Substitutions in an antibody Fv against a DUF2187 domain-containing protein

The binder covers a largely helical face of a DUF2187 domain-containing protein from Bacillales, along with part of an adjoining strand. This surface mixes aliphatic and aromatic side chains with charged and polar ones. All structures and effects described here are model predictions, untested by experiment.

Target sequence: MSSYQDFLREKQRIDEYVKNGYKITAVVGTLDGDSVELEKENTGEKQSILLRNADARKYITTLLIKRQLQKQ

Starting Fv: VH: EVQLVQSGAEVKKPGASVKVSCKASGYTFTSASMHWVRQAPGQGLEWIGYISPYRGKATYRRKFQGRVTMTADTSTSTVYMELSSLRSEDTAVYYCARGLKTASFGLFLYWGQGTLVTVSS VL: DVQVTQSPSSLSASVGDRVTITCRSSQSLLDYDGDNFLSWYLHKPGKAPQLLIYEADKRASGVPDRFSGSGSGTDFTLTISSLQPEDFATYYCQQYWDEPFTFGQGTKVEIK

Modelled complex:
């Protein structure tokens, strides 16, 4: 809860990648947090970000739900 | 059309192992994790764990750790769940369930038909 | 672990009745973005469970609009506005906030 600023920072990082054409290709739990793998659709360039904030993981879930269940 | 087809019912003695299969079709097999959920007679639903076929990585609920193994065969698009050291309490219908693509969180969109495993002496 | 608890355990109703089932979580399921990590399933004996509601209030594809979900944080409700013959089943809430993913004990809806 004192980590709301950490959430916003991590959410902003995710949003920047998505805005720049990256898609989330994997989410893997690790000892240090969640490793989010991304790939840029037009180049195949791969990136990985570590999310330490538990609420940023929830945000990833929400993005995936919107993409897969609410696009009709 | 997404379909999950499970192997048939099993009758086992205490101490044995059972291996239940779940064959997936209608989507790219490696794009989504497969979860296992069971229901014992007269009880509710209980999550067991999942496997990600993309990396072959599995996560198990703590109470099953050490007794359950999940594997995936990408050549047949089939996931297996093996439960060892069976007890009468393991008598249940076992379901495979597919969640959203990419992530392994527990929102179960598609379910197999269930496999009854009966453990009796 | 996050636990979810349903009420009632069973109820009897007639076709056309409005049915309300509640689910309470041991901790908040509401994230900073305002989404609730709570789902509802329908389960009939001999059949696979069927997803009805996700994010507390969103219907899954193909689910009739007589099913609605509401609530936020720790208290959630499934409502069937006009019960149909095919709706006699057991209903489960389920949290997907954290592993282990856990289900309510179920609410059996029976014909009166």
């Amino acid at each position: 809860m004192s980590s709301y600023q950490d959430f916003l920072r991590e959410k902003q990082r995710i949003d920047e990648y998505v805005k720049n054409g990256y898609k989330i290709t994997a989410v893997v739990g690790t000892l240090d947090g969640d490793s989010v793998e991304l790939e840029k659709e037009n180049t195949g360039e791969k990136q990985s970000i570590l999310l330490r904030n538990a609420d940023a993981r929830k945000y990833i879930t929400t993005l995936l739900i919107k993409r897969q269940l609410q696009k009709q | 059309e997404v379909q999950l087809v499970q192997s048939g019912a099993e009758v086992k003695k205490p101490g044995a192992s059972v291996k239940v299969s779940c064959k997936a079709s209608g989507y790219t097999f490696t794009s989504a994790s497969m979860h296992w959920v069971r229901q014992a007679p007269g009880q509710g639903l209980e999550w067991i764990g999942y496997i990600s076929p993309y990396r072959g990585k599995a996560t198990y609920r703590r109470k099953f750790q050490g007794r359950v193994t999940m594997t995936a065969d990408t050549s047949t698009s089939t996931v297996y769940m093996e439960l060892s050291s069976l007890r009468s309490e393991d008598t249940a219908v076992y379901y495979c369930a597919r969640g959203l693509k990419t992530a392994s969180f527990g929102l179960f969109l598609y379910w197999g038909q269930g496999t009854l495993v009966t453990v009796s002496s | 672990d996050v636990q979810v608890t349903q009420s009632p355990s069973s109820l009897s109703a007639s076709v056309g009745d409005r049915v309300t089932i509640t689910c309470r979580s041991s901790q908040s399921l509401l994230d900073y973005d305002g989404d609730n990590f709570l789902s509802w399933y329908l389960h009939k004996p001999g059949k696979a469970p069927q997803l009805l509601i996700y994010e507390a209030d969103k219907r899954a594809s193909g689910v009739p609009d007589r099913f609605s979900g509401s609530g936020s944080g720790t208290d959630f409700t499934l409502t069937i506005s006009s019960l149909q013959p095919e709706d006699f089943a057991t209903y489960y809430c389920q949290q997907y906030w954290d592993e282990p993913f856990t289900f309510g004990q179920g609410t059996k809806v029976e014909i009166k």

Binder residues carry H: or L: for the heavy or light chain, and target residues have no prefix. Numbering is sequential along each chain. Each mutant is made from, and compared with, the baseline, meaning the best design so far.

The first mutant has glycine in place of L:Asp31, which rests against Lys58. The substitution leaves predicted binding basically where it was, and the baseline stands. Glycine makes no lasting contact, and nearby hydrogen bonds to Thr62 and Lys58 disappear, so the aspartate seems to offer little net benefit.

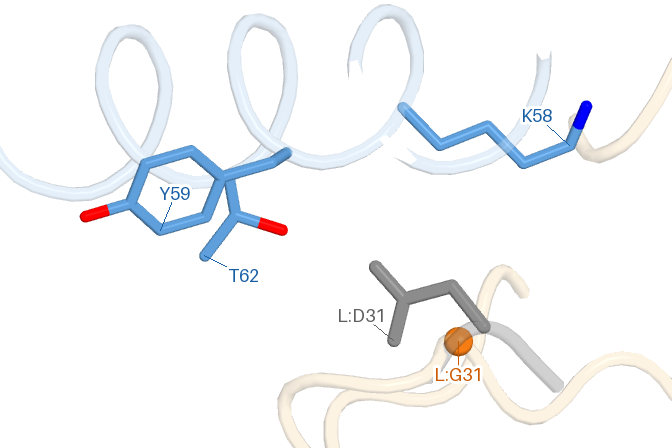
Glycine in place of L:Asp31, with the old residue gray, the new one orange, and target Lys58, Tyr59 and Thr62 blue. Each close-up shows one of several predicted models, with close polar atoms joined by dashes; the text counts only contacts that most of the models share.

The next combines tyrosine in place of H:Ala32, which has no stable contact, with histidine in place of L:Asp31, beside Lys58. This pair in the binder greatly strengthens predicted binding and becomes the baseline. The histidine nestles among Phe7, Asp55, Lys58 and Tyr59 and hydrogen-bonds to the Asp55 backbone, while the tyrosine only grazes Gln68. Elsewhere, H:Tyr54 gains Ala26, Val28 and Glu37, and H:Leu100 loses packing against Ile65, Gln68 and Leu69. A ring able to donate a hydrogen bond plausibly suits the aromatic site around Asp55 better than a carboxylate, though neither substitution is tested alone.

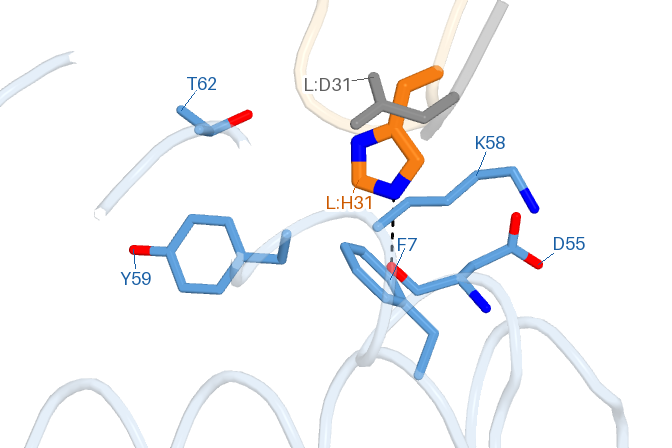
Histidine in place of L:Asp31, with target Phe7, Asp55, Lys58 and Tyr59.

Asparagine in place of H:Ser104, whose backbone hydrogen-bonds to Arg57, comes with aspartate in place of L:Glu55, which touches Ile65. With both applied, predicted binding is sharply reduced, and neither is kept. The complex cannot be modelled reliably, so contacts offer no explanation.

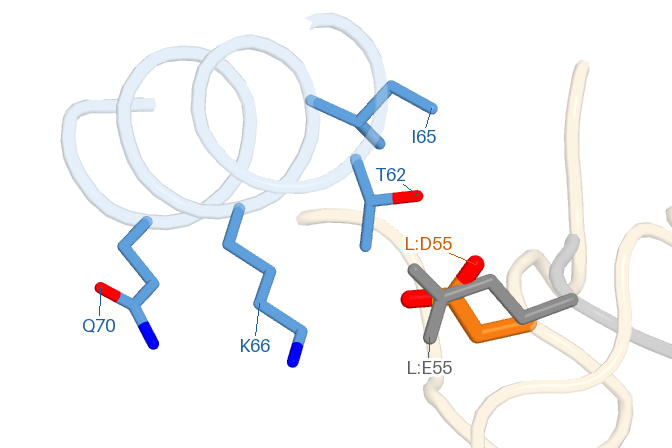
Aspartate in place of L:Glu55, with target Thr62, Ile65, Lys66 and Gln70.

Tyrosine in place of L:Trp97 changes a ring lying against Lys58. In comparison to the baseline, this mutant shows a large loss of computed affinity and is dropped. No dependable binding geometry emerges, but the broad indole may cover the lysine in a way a smaller ring cannot.

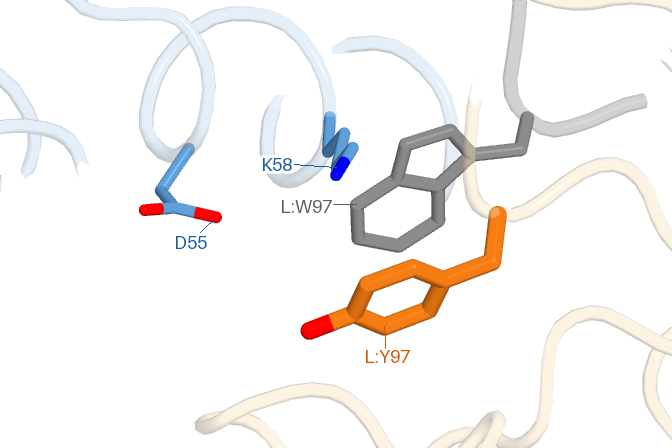
Tyrosine in place of L:Trp97, with target Asp55 and Lys58.

Tryptophan in place of L:Tyr32 enlarges a side chain that meets Tyr4, Phe7 and Asp55. Given this substitution, the mutant is expected to fall far short of the baseline in binding, and tyrosine stays. The mutant's placement is uncertain, so crowding by the indole is only a conjecture.

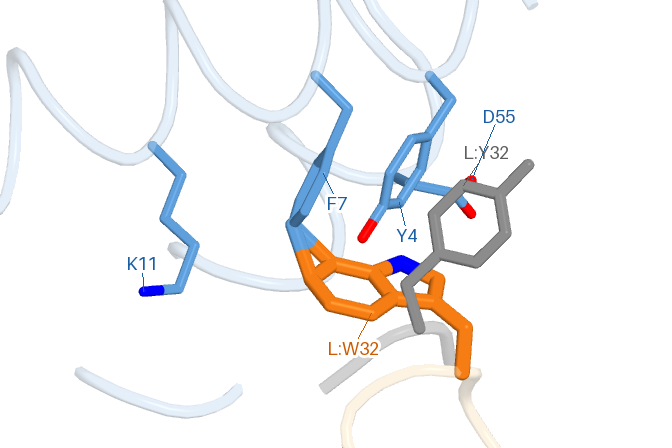
Tryptophan in place of L:Tyr32, with target Tyr4, Phe7, Lys11 and Asp55.

Leucine in place of L:Tyr32, at that same patch, is paired with tyrosine in place of H:Leu107, which contacts Ile65. The predicted consequence is greatly weakened binding, and the pair is discarded. No trustworthy structure results, and the loss cannot be assigned to either change.

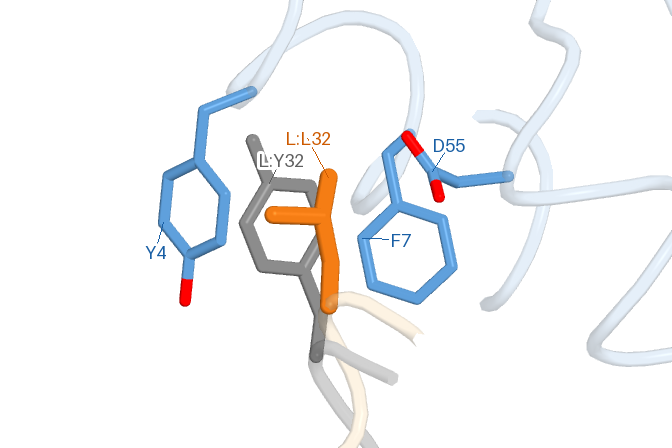
Leucine in place of L:Tyr32, with target Tyr4, Phe7 and Asp55.

Arginine in place of H:Tyr54 replaces a ring that lies across Ala26, Val28 and Glu37 and hydrogen-bonds to the glutamate. The substitution pushes predicted binding downward and is not kept. Despite its complementary charge, arginine finds no steady partner. H:Leu100 shifts onto Ile65, Gln68 and Leu69, apparently without making up for the lost hold on the strands.

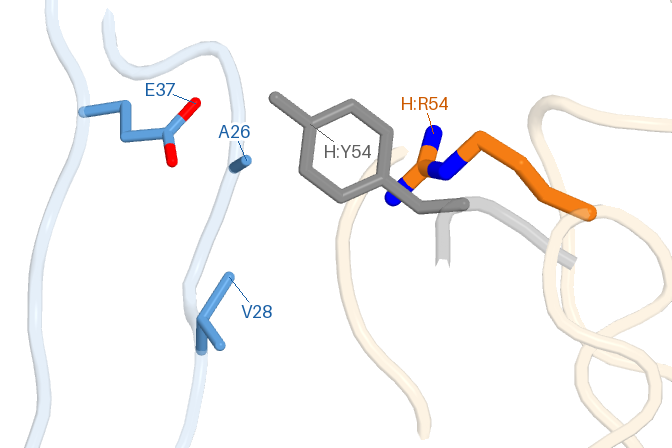
Arginine in place of H:Tyr54, with target Ala26, Val28 and Glu37.

Glutamate in place of L:Asp35, which hydrogen-bonds to Thr62, accompanies leucine in place of L:Tyr54, a framework residue touching Ile65, Leu69 and Gln70. These changes in the binder leave modelled binding about as it is, and the baseline stands. Glutamate merely brushes Thr62 and leucine retains only Ile65, suggesting that the surrendered contacts matter little, or are offset by a new one between H:Leu109 and Gln68.

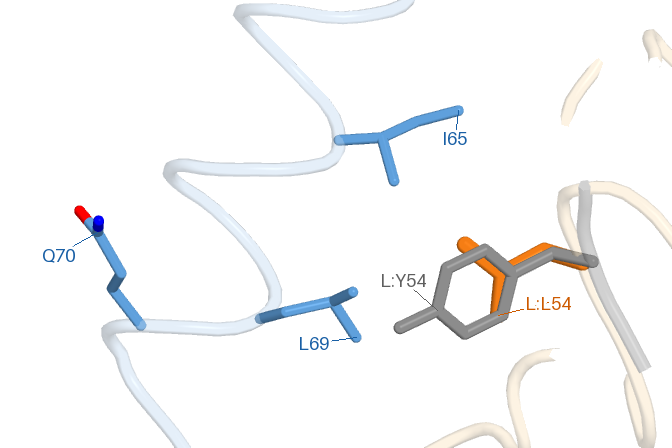
Leucine in place of L:Tyr54, with target Ile65, Leu69 and Gln70.

Threonine in place of L:Asp33 alters a residue resting on Tyr59. With it applied, binding is predicted to be enhanced, and this mutant becomes the baseline. Threonine keeps the Tyr59 contact, while the hydrogen bond from L:Asp35 to Thr62 lapses. The contacts do not explain the gain, although a neutral side chain may be cheaper to bury against an aromatic ring.

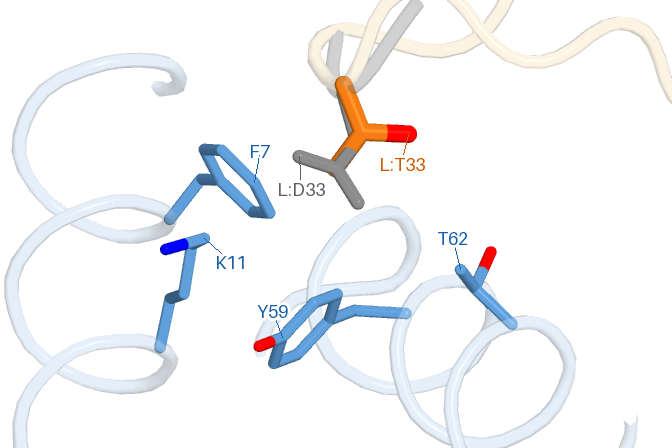
Threonine in place of L:Asp33, with target Phe7, Lys11, Tyr59 and Thr62.

Leucine in place of H:Ala103 extends a CDR-H3 side chain that touches Val27. Compared with the baseline, the mutant shows a loss of predicted affinity and is set aside. Leucine reaches Thr61 and Leu64 as well as Val27, and H:Leu100 gains packing, but H:Tyr54 leaves Ala26, Val28 and Glu37. The added bulk probably levers the heavy chain away from the strands.

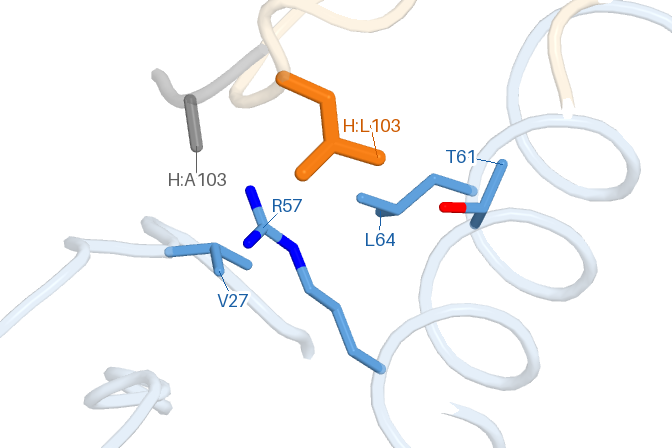
Leucine in place of H:Ala103, with target Val27, Arg57, Thr61 and Leu64.

Valine in place of H:Phe105, which contacts Val27, Arg57, Ile60, Thr61 and Leu64, is combined with leucine in place of L:Tyr32, beside Tyr4, Phe7 and Asp55. Given both, the mutant is expected to fall short of the baseline in binding, and neither is retained. Leucine keeps the tyrosine's partners, whereas valine reaches only Thr61, and H:Tyr54 again disengages. This points toward the missing phenyl ring without isolating it.

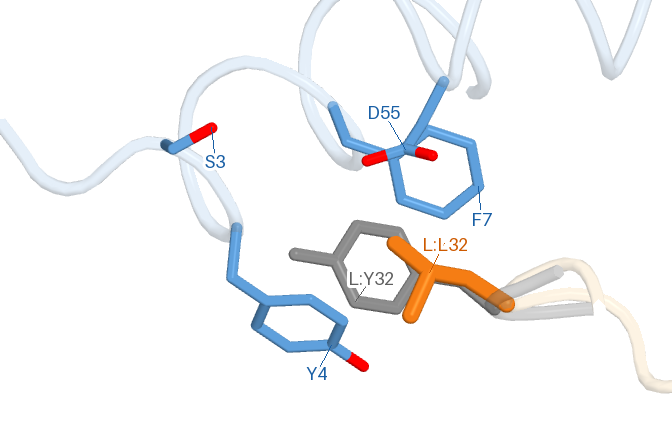
Leucine in place of L:Tyr32, with target Ser3, Tyr4, Phe7 and Asp55.

Glycine in place of H:Ala103 removes the methyl group next to Val27. The computed consequence is strengthened binding, giving a new baseline. Glycine scarcely reaches Val27, so added contact is not the explanation. Together with the leucine result, this suggests that the loop seats best with minimal bulk or greater backbone freedom here.

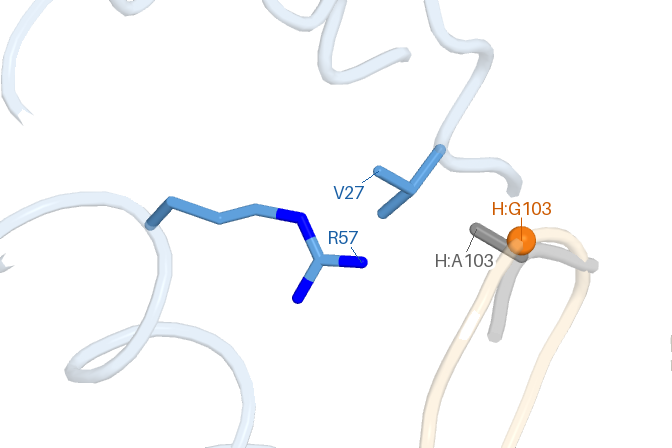
Glycine in place of H:Ala103, with target Val27 and Arg57.

Glutamine in place of H:Ser104 lengthens the residue whose backbone hydrogen-bonds to Arg57. The substitution pushes predicted binding downward, so serine stays. Glutamine leans on Arg57, but the hydrogen bond is gone and H:Phe105 loses touch with that arginine. The longer side chain may displace the loop.

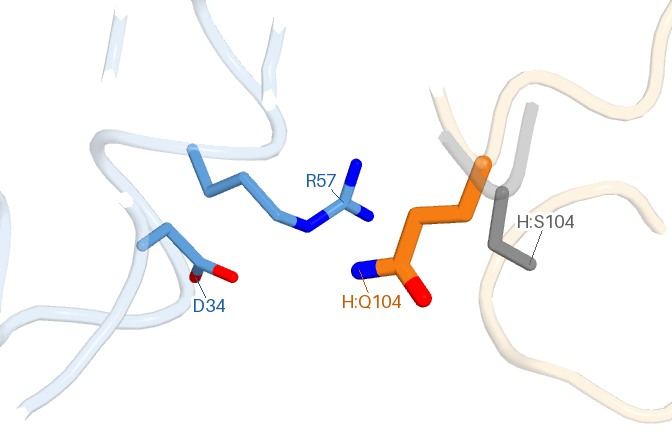
Glutamine in place of H:Ser104, with target Asp34 and Arg57.

Lysine in place of H:Tyr54 exchanges the ring on Ala26, Val28 and Glu37 for a flexible cation. This substitution in the binder leaves predicted binding essentially as is, and tyrosine is retained. Lysine forms a salt bridge with Glu37, which seems to repay the lost packing and hydrogen bond. Arginine makes no such bridge, so engaging the strands appears to count for more than charge alone.

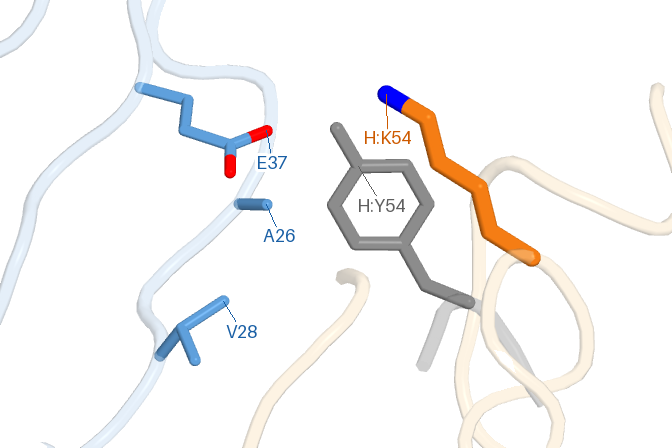
Lysine in place of H:Tyr54, with target Ala26, Val28 and Glu37.

Aspartate in place of L:Glu55, now alone, shortens a side chain that touches Ile65 and, in this baseline, hydrogen-bonds to Gln70. With it applied, predicted binding is roughly maintained, and the baseline is unchanged. Aspartate holds neither contact, so both look dispensable. That casts suspicion on asparagine in place of H:Ser104 in the earlier pair, although the baseline differs.

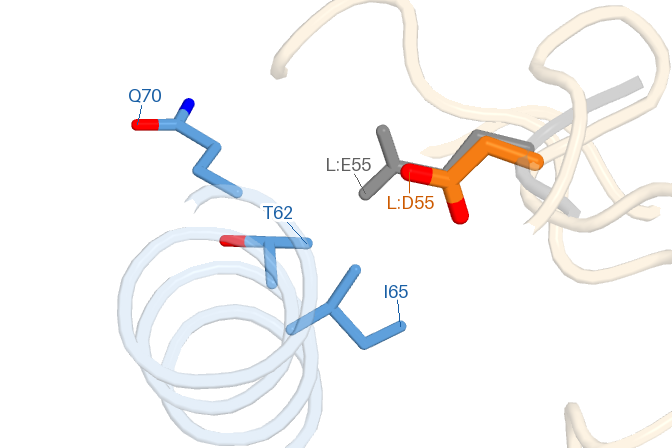
Aspartate in place of L:Glu55, with target Thr62, Ile65 and Gln70.

The best design overall carries tyrosine in place of H:Ala32, glycine in place of H:Ala103, histidine in place of L:Asp31 and threonine in place of L:Asp33. It is predicted to bind far better than the starting Fv, through a confidently modelled interface.

Final Fv: VH: EVQLVQSGAEVKKPGASVKVSCKASGYTFTSYSMHWVRQAPGQGLEWIGYISPYRGKATYRRKFQGRVTMTADTSTSTVYMELSSLRSEDTAVYYCARGLKTGSFGLFLYWGQGTLVTVSS VL: DVQVTQSPSSLSASVGDRVTITCRSSQSLLHYTGDNFLSWYLHKPGKAPQLLIYEADKRASGVPDRFSGSGSGTDFTLTISSLQPEDFATYYCQQYWDEPFTFGQGTKVEIK

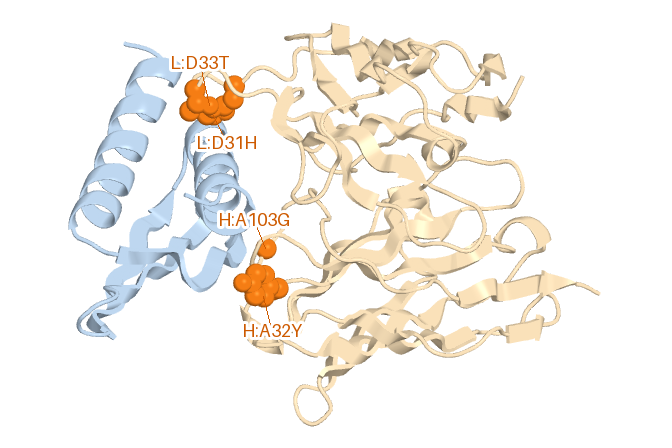
The final complex, with the target pale blue, the binder pale orange and side chains that differ from the start as orange spheres.

Against this target, the predictions favor rings around Phe7, Asp55 and Lys58, supplied by L:His31, L:Tyr32 and L:Trp97, with neutral L:Thr33 against Tyr59. L:Asp98 adds a salt bridge to Lys58, though it is never varied. In CDR-H3 they favor small residues, H:Gly103 and H:Ser104, followed by the large hydrophobic H:Phe105 between Val27 and the helix, with H:Leu107 on Ile65. Position H:54 is best filled by a residue that engages Glu37, either tyrosine or lysine, while L:35, L:54 and L:55 appear more tolerant. The predictions disfavor bulk at H:103 or H:104, arginine at H:54, tryptophan at L:32 and tyrosine at L:97, as well as extra local packing gained at the expense of the hold on the strands.